# Editing a helical minibinder against a bacterial DUF3221 protein

The target is a bacterial protein containing a DUF3221 domain, and the sequence used here may be only part of it. The binding site consists mostly of loops and neighboring strands, with several acidic side chains among polar and hydrophobic ones.

Target sequence: MKRWLSILAVLGCIVALSGCKNGNEAGQAYFNARVLEVNKEYVDVRCIEAFNSGISVDEEFSVTKDVVSAGGAPELNVDDNIRVVFNGDVMESDPLQIGTVYTIYLLDENGEVIPNN

The binder has 70 residues, arranged as two helices joined by a loop.

Starting design: NPELEMIEAAEEETYQAYREALEIYRQFYQAGQARGMSPEDEQRMRQLEQRLQYYLRLLHRLRQMRRAAQ

Here is the predicted structure of the unmutated complex.
Amino acid sequence: MKRWLSILAVLGCIVALSGCKNGNEAGQAYFNARVLEVNKEYVDVRCIEAFNSGISVDEEFSVTKDVVSAGGAPELNVDDNIRVVFNGDVMESDPLQIGTVYTIYLLDENGEVIPNN
Amino acid sequence: NPELEMIEAAEEETYQAYREALEIYRQFYQAGQARGMSPEDEQRMRQLEQRLQYYLRLLHRLRQMRRAAQ
Repeated sequence: MKRWLSILAVLGCIVALSGCKNGNEAGQAYFNARVLEVNKEYVDVRCIEAFNSGISVDEEFSVTKDVVSAGGAPELNVDDNIRVVFNGDVMESDPLQIGTVYTIYLLDENGEVIPNN
Repeated sequence: NPELEMIEAAEEETYQAYREALEIYRQFYQAGQARGMSPEDEQRMRQLEQRLQYYLRLLHRLRQMRRAAQ
């Protein structure tokens, strides 16, 4: 209880000081990416749309397929467009590393989220 | 290549540890959504989240080492 209240308070202050955040909720962030390679445990992706996640467009990095959501990640294929929802942590290494991934959505041709089953 | 084989074995071991911790985290998360969380459960989830992030960082480094060794 204290931890999540503190997180919400800090994020509220950051938003007020930094202006509006596009598409991000408190305690979560997301970005859109294209799947470049599918591996057994992870996919290599290129960021297409950052949505103020702290990730640069065209950045290439690995994203785990083992996500927190109960249904897991959908089936991912090369050239899929996806939305990755994560805890907002970005570690600037080469390649970069992101924190806990909550869910991955496929995107349709209009860039809209396809709900997971 | 013995170096590559050692890196790959460490990567696999770390990935299995990540999956085991993730499964426990999912169970706490799902239980919390259904019934609410005790303070004890919240503490365990925080510890598990730190461990998940540690494993993901280690996997990142092992994958970099594997690519360099290939």

Every structure and verdict below is a computed view of the interface, and none comes from an experiment. In each step, a script edits the running best and the variant is compared with it. Edited positions always belong to the binder, and target residues are marked as such.

## The two helices and the target's loops

Step 1. What happens with L to A at position 22, in helix 1, and E to K at position 49, in helix 2?

Prediction: Binding is expected to be weaker. L22 rests against target D66 and V68, while E49 only grazes target N87, T100 and Y102. The variant cannot be placed reliably, and either the smaller side chain or the reversed charge could be responsible.

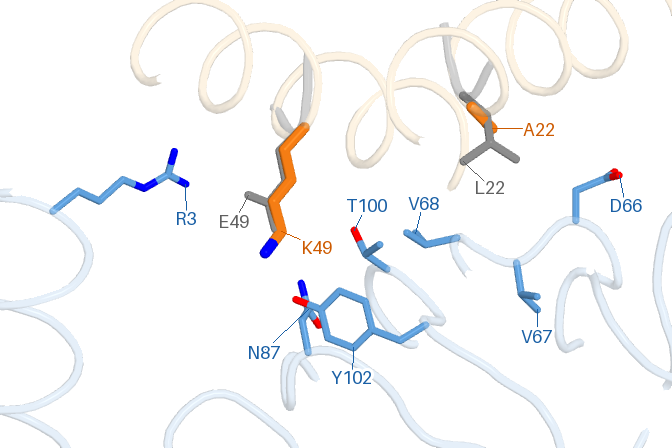
L to A at position 22 and E to K at position 49, overlaid on the earlier pose near target D66, V68, N87 and T100, with old side chains gray, new ones orange and target residues blue. Throughout, dashed lines are the polar contacts of just the one model drawn; the description keeps to bonds found in a majority of the models.

Step 2. How does L to F at position 22 fare alone?

Prediction: Binding is expected to stay about the same. The ring keeps leucine's contacts and adds target V67. The binder shifts, giving R19 a salt bridge to target D66 but costing Y18 and R26 their hydrogen bonds to the target backbone. Gains and losses may cancel, and L22 stays.

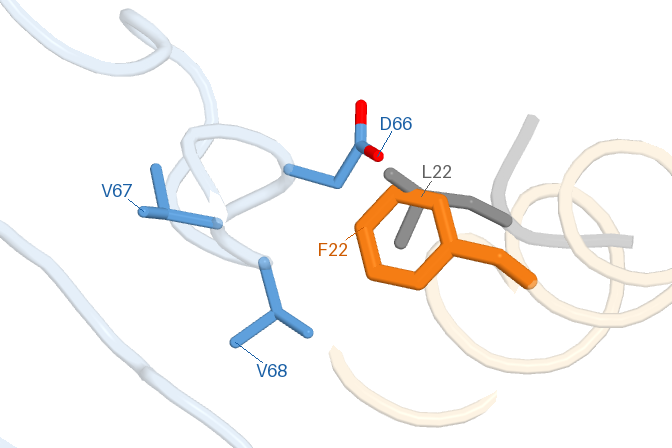
L to F at position 22, beside target D66, V67 and V68.

Step 3. What follows from R to K at both positions 63 and 66, late in helix 2?

Prediction: The calculation disfavors the pair. R63 lies against target Y42 and R66 hydrogen-bonds to it, whereas the variant has no dependable pose. Lysine keeps the charge, so arginine's flat, hydrogen-bonding tip may matter at one or both positions.

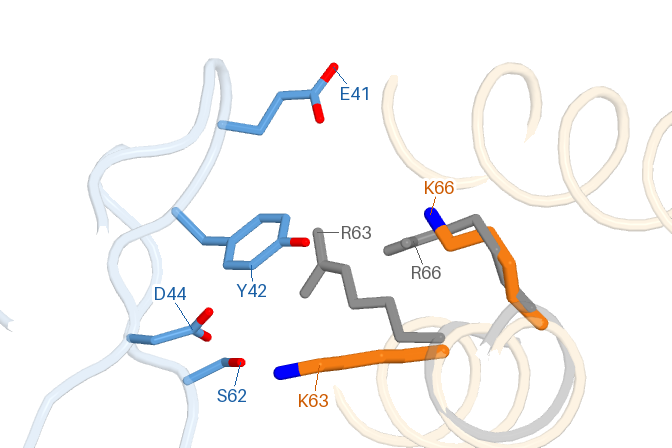
R to K at positions 63 and 66, overlaid on the earlier pose near target E41, Y42 and D44.

Step 4. What does R to E at position 46, in helix 2, do?

Prediction: The complex is expected to be about as stable. Neither side chain touches the target consistently, which may explain why reversing the charge matters little, although L56 loses a backbone hydrogen bond to target Q97. The edit is not kept.

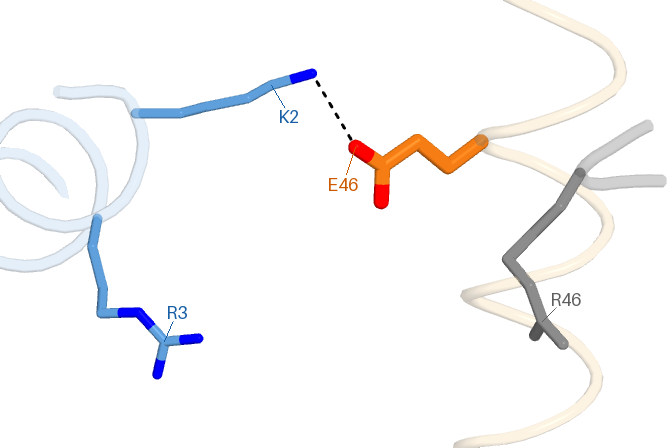
R to E at position 46, with target K2 and R3.

Step 5. What about R to H at position 26 in helix 1, with R to S at position 63, Q to K at position 64 and R to L at position 67 in helix 2?

Prediction: This variant is expected to be a weaker binder. Originally, R26 and Q64 hydrogen-bond to the backbone of target V67 and D94 respectively, R63 leans on target Y42, and R67 forms a salt bridge with target D44. No reliable pose remains. Losing arginines against an acidic surface could be costly, but no edit can be singled out.

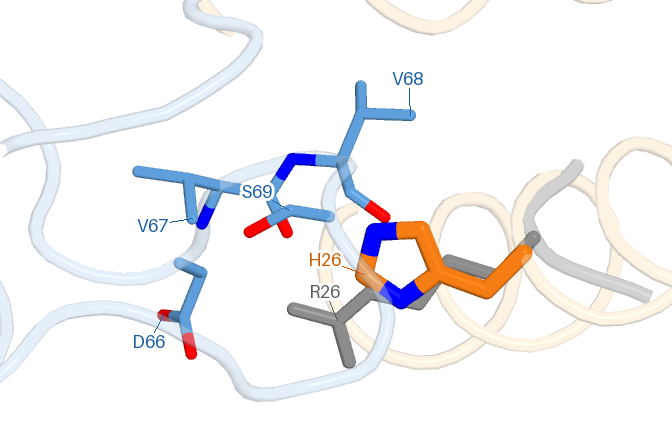
R to H at position 26, overlaid on the earlier pose near target D66, V67 and V68.

Step 6. What is the effect of Y to F at position 18, in helix 1?

Prediction: Predicted binding is much stronger, and this becomes the running best. Tyrosine hydrogen-bonds to the backbone of target D66, while phenylalanine packs against that residue. R19 gains a salt bridge to target D66 and E49 gains hydrogen bonds to target N87 and T100, though H60 loses its bond to target S93. Removing the hydroxyl may let the helices settle better, so a hydrogen bond is not always worth keeping.

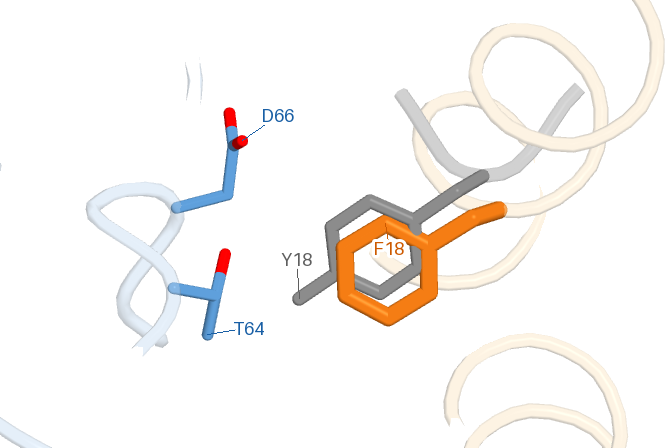
Y to F at position 18, beside target T64 and D66.

## The binder's turn and its ends

Step 7. What comes of G to A at position 32 in helix 1, with R to V at position 44, Q to K at position 64 and R to K at position 67 in helix 2?

Prediction: The set is predicted to improve binding, and it all carries forward. Position 32 stays clear of the target, V44 now brushes target W4, and K64 retains the bond to target D94's backbone. K67 gives up arginine's hydrogen bond to target Y42 and salt bridge to target D44. Elsewhere, Y29 moves from target V68 to target L11, and R46 meets target W4. Alanine may steady the helix, but the credit cannot be divided.

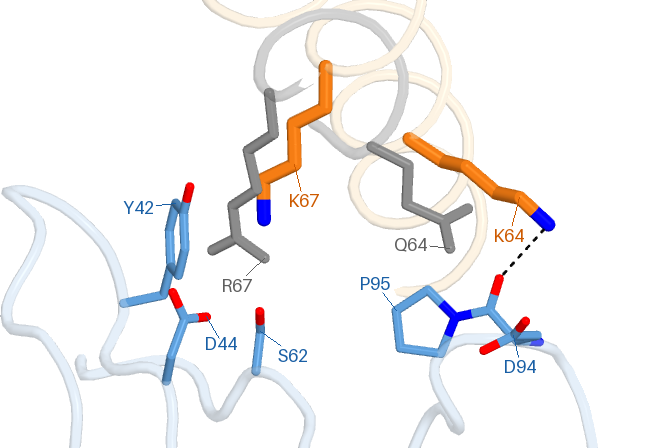
R to K at position 67 and Q to K at position 64, with target Y42, D44 and D94.

Step 8. How does Y to F at position 29, late in helix 1, compare?

Prediction: The calculation shows no clear preference. Y29 hydrogen-bonds to the backbone of target L8 and G12 and packs against target L8 and L11. F29 cannot form those bonds, but rests on target I7 and L8. The hydroxyl seems dispensable, and the running best is unchanged.

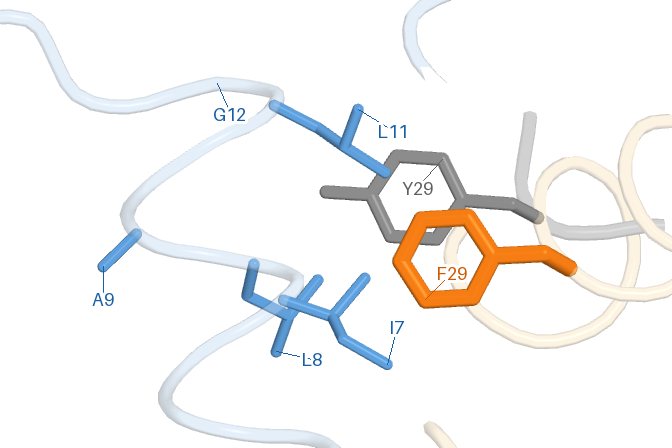
Y to F at position 29, among target I7, L8, L11 and G12.

Step 9. What happens with R to T at both positions 46 and 63, in helix 2?

Prediction: The pair is predicted to destabilize the complex greatly. R46 lies on target W4, and R63 now combines a salt bridge to target E41 with packing on target Y42. The variant has no trustworthy pose. Threonine is short, uncharged and less suited to helices, which could matter at either position.

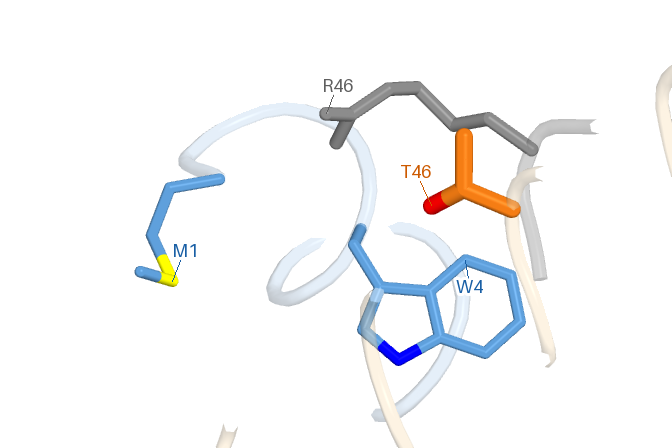
R to T at position 46, with target M1 and W4.

Step 10. What about Y to Q at position 15 and Y to F at position 25 in helix 1, M to V at position 37 in the loop, and E to D at position 42 in helix 2?

Prediction: Predicted binding is much weaker. Before the edits, Y15 packs against target E41 and D66 and hydrogen-bonds to the latter. Y25 contacts target L11 and V68, M37 target L8, and E42 target W4 and L5. Every replacement is smaller, so lost packing may explain why no reliable pose emerges.

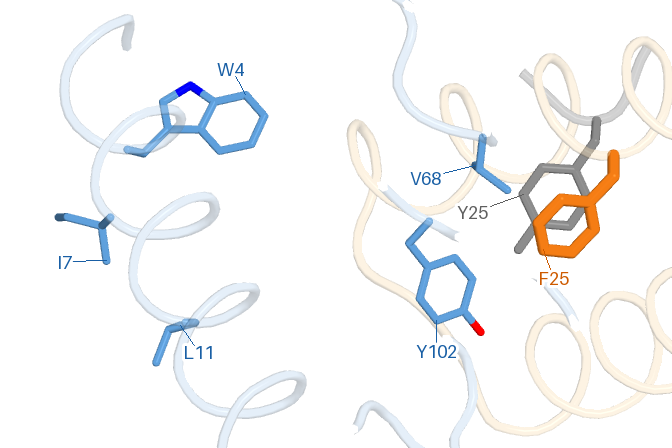
Y to F at position 25, with target L11, V68 and Y102.

Step 11. What follows from Q to V at position 30 in helix 1, M to V at position 37 in the loop, and M to P at position 45 and R to K at position 63 in helix 2?

Prediction: The calculation strongly disfavors this set, and its pose is uncertain. In the running best, Q30 skims target A70, M37 contacts target L8, M45 covers target W4 and L8, and R63 engages target E41 and Y42. Proline could break helix 2, but any of the edits may contribute.

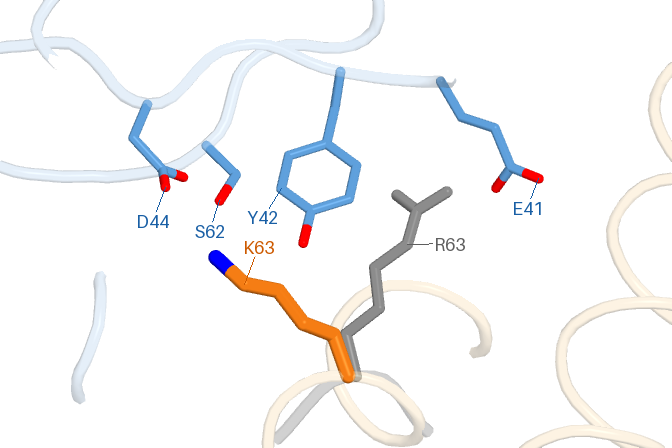
R to K at position 63, overlaid on the earlier pose near target E41 and Y42.

Step 12. What do R to K at position 46 and R to Y at position 57, both in helix 2, do together?

Prediction: They are predicted to impair binding severely. K46 loses arginine's contact with target W4, and Y57 only grazes target M91 and Q97, where R57 packs. The binder shifts, and new contacts from E49 and Q53 apparently fail to compensate. A rigid ring may fit poorly at position 57, though that edit is not isolated.

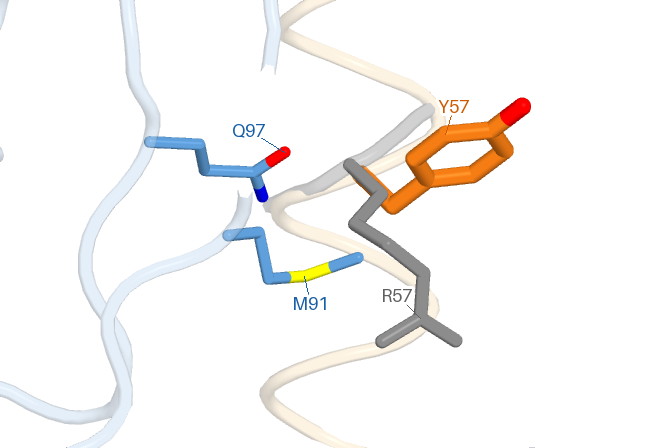
R to Y at position 57 near target M91 and Q97, with the old binder overlaid on the new pose.

Step 13. What is the effect of K to T at position 67, near the end of helix 2?

Prediction: The variant is expected to be a far weaker binder. It has no dependable pose, although K67 makes only glancing contact with target Y42, D44 and S62. Those contacts do not explain so large an effect. A long, positive side chain near target D44 may help even without a steady salt bridge.

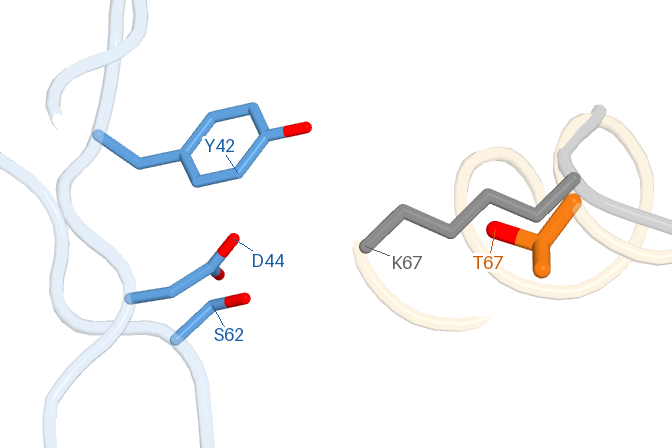
K to T at position 67, overlaid on the earlier pose near target Y42, D44 and S62.

Step 14. How does M to F at position 37, in the loop, fare?

Prediction: Predicted binding is essentially unchanged. Both side chains rest against target L8, suggesting that either large hydrophobic group serves. M37 stays.

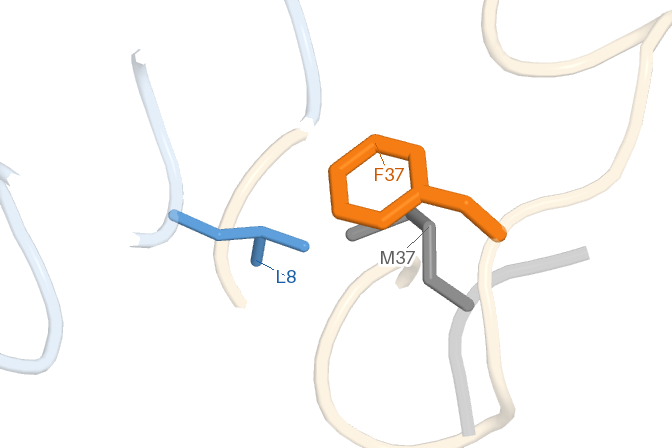
M to F at position 37, beside target L8.

## Along the faces of the helices

Step 15. What does R to F at position 63, in helix 2, do?

Prediction: This edit is predicted to destabilize the complex sharply, leaving no reliable pose. A ring could in principle pack on target Y42, but cannot replace the salt bridge to target E41. Arginine probably suits this spot because it offers both a flat surface and a positive charge.

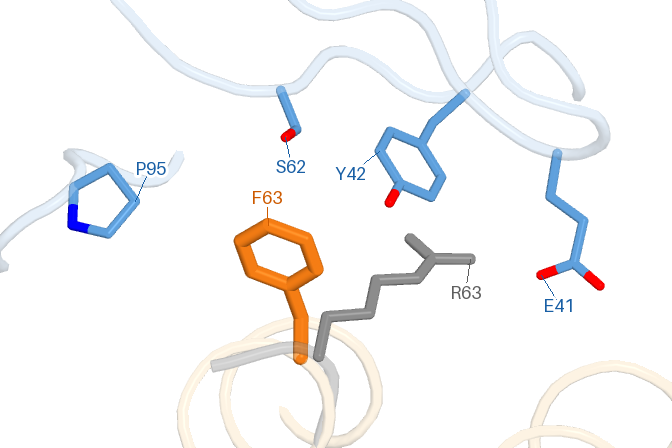
R to F at position 63, overlaid on the earlier pose near target E41 and Y42.

Step 16. What about Y to W at position 15, in helix 1?

Prediction: Binding is expected to be much weaker. Y15 fits against target E41 and D66 and hydrogen-bonds to the latter, while the tryptophan variant cannot be placed with confidence. The larger ring may crowd the site, and it lacks tyrosine's hydroxyl.

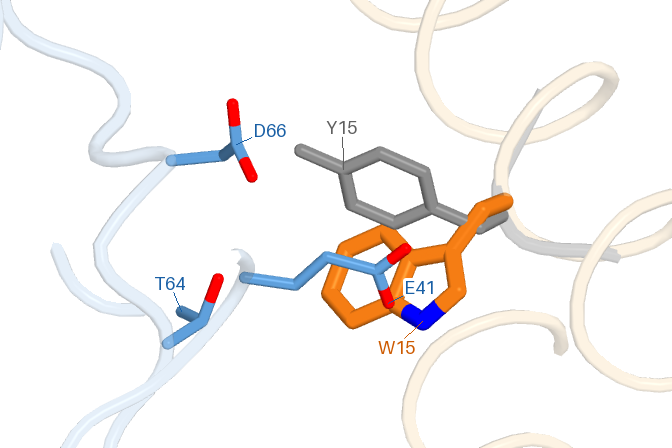
Y to W at position 15, overlaid on the earlier pose near target E41, T64 and D66.

Step 17. What happens when Y to F at position 29, in helix 1, comes with L to Q at position 56, in helix 2?

Prediction: The calculation favors the pair, which enters the running best. F29 loses tyrosine's hydrogen bonds but packs against target W4, I7, L8 and L11. L56 packs on target T64 and has a backbone hydrogen bond to target Q97, whereas Q56 lightly touches target T64 and the stretch from Q97 to T100. Since F29 alone makes little difference in step 8, glutamine probably contributes, perhaps only in combination. The contacts do not show why.

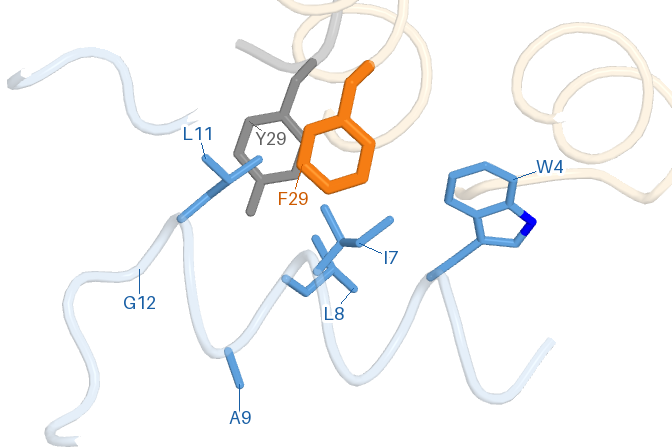
Y to F at position 29, among target W4, I7, L8 and L11.

Step 18. What follows from L to K at position 52, in helix 2?

Prediction: The edit is predicted to stabilize the complex and is kept. Leucine hardly reaches target T100, but lysine both packs against it and hydrogen-bonds to it. As the binder shifts, Y25 also meets target T100 and R26 regains target V68, while L22 loses that valine. A long chain with a polar tip seems to suit this polar loop.

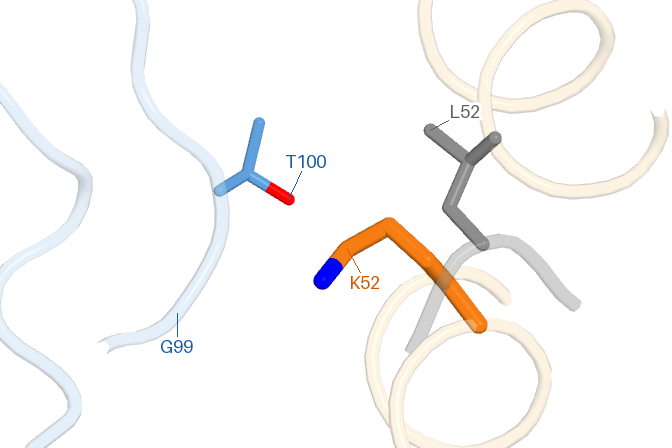
L to K at position 52, beside target G99 and T100.

Step 19. How does F to L at position 18, in helix 1, compare?

Prediction: Predicted binding is weaker, so F18 stays. Leucine makes no lasting contact where phenylalanine packs on target D66, and Y15 loses both its packing and its hydrogen bond there. R26 gains a salt bridge to target D66, apparently not enough. Together with step 6, this suggests that position 18 suits an aromatic ring without a hydroxyl.

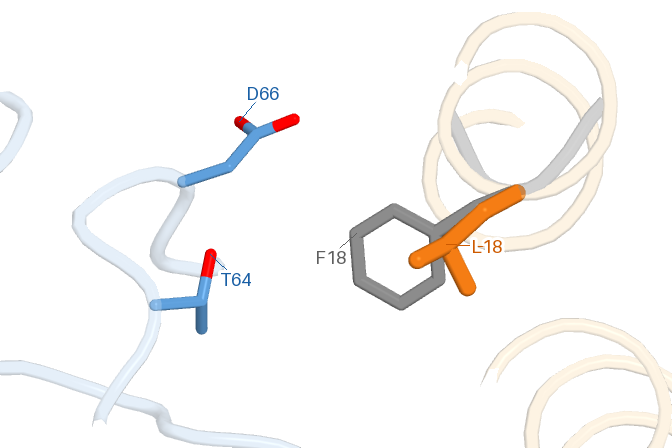
F to L at position 18, beside target T64 and D66.

## The interface as a whole

The best design comes from step 18 and carries the edits of steps 6, 7, 17 and 18. Its predicted binding is much stronger than the starting design's, and its interface is modelled with confidence.

Final design: NPELEMIEAAEEETYQAFREALEIYRQFFQAAQARGMSPEDEQVMRQLEQRKQYYQRLLHRLRKMRKAAQ

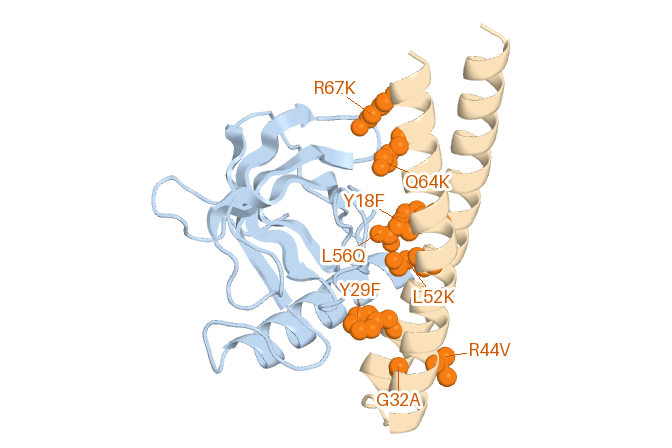
The final complex, with the target pale blue, the binder pale orange and side chains that differ from the start as orange spheres.

On helix 1, the predictions favor surrounding target D66 with tyrosine at position 15, phenylalanine at 18, a positive R19 and a sizable hydrophobic side chain at 22. Y25, R26 and F29 cover target V68, with the two rings also reaching target Y102.

On helix 2, they favor long polar side chains. E49 and K52 hydrogen-bond to target T100, while Q53, Q56 and R57 lie against target M91. H60 and K64 meet the target loop from D94 to Q97, though several of these binder positions are never edited alone. Arginine is favored at position 63, against target E41 and Y42, as is a long positive residue at 67.

The single edits that the predictions disfavor are tryptophan at position 15, leucine at 18, phenylalanine at 63 and threonine at 67. Proline within a helix and several shortened contact residues at once also look risky, though that evidence comes only from combined edits.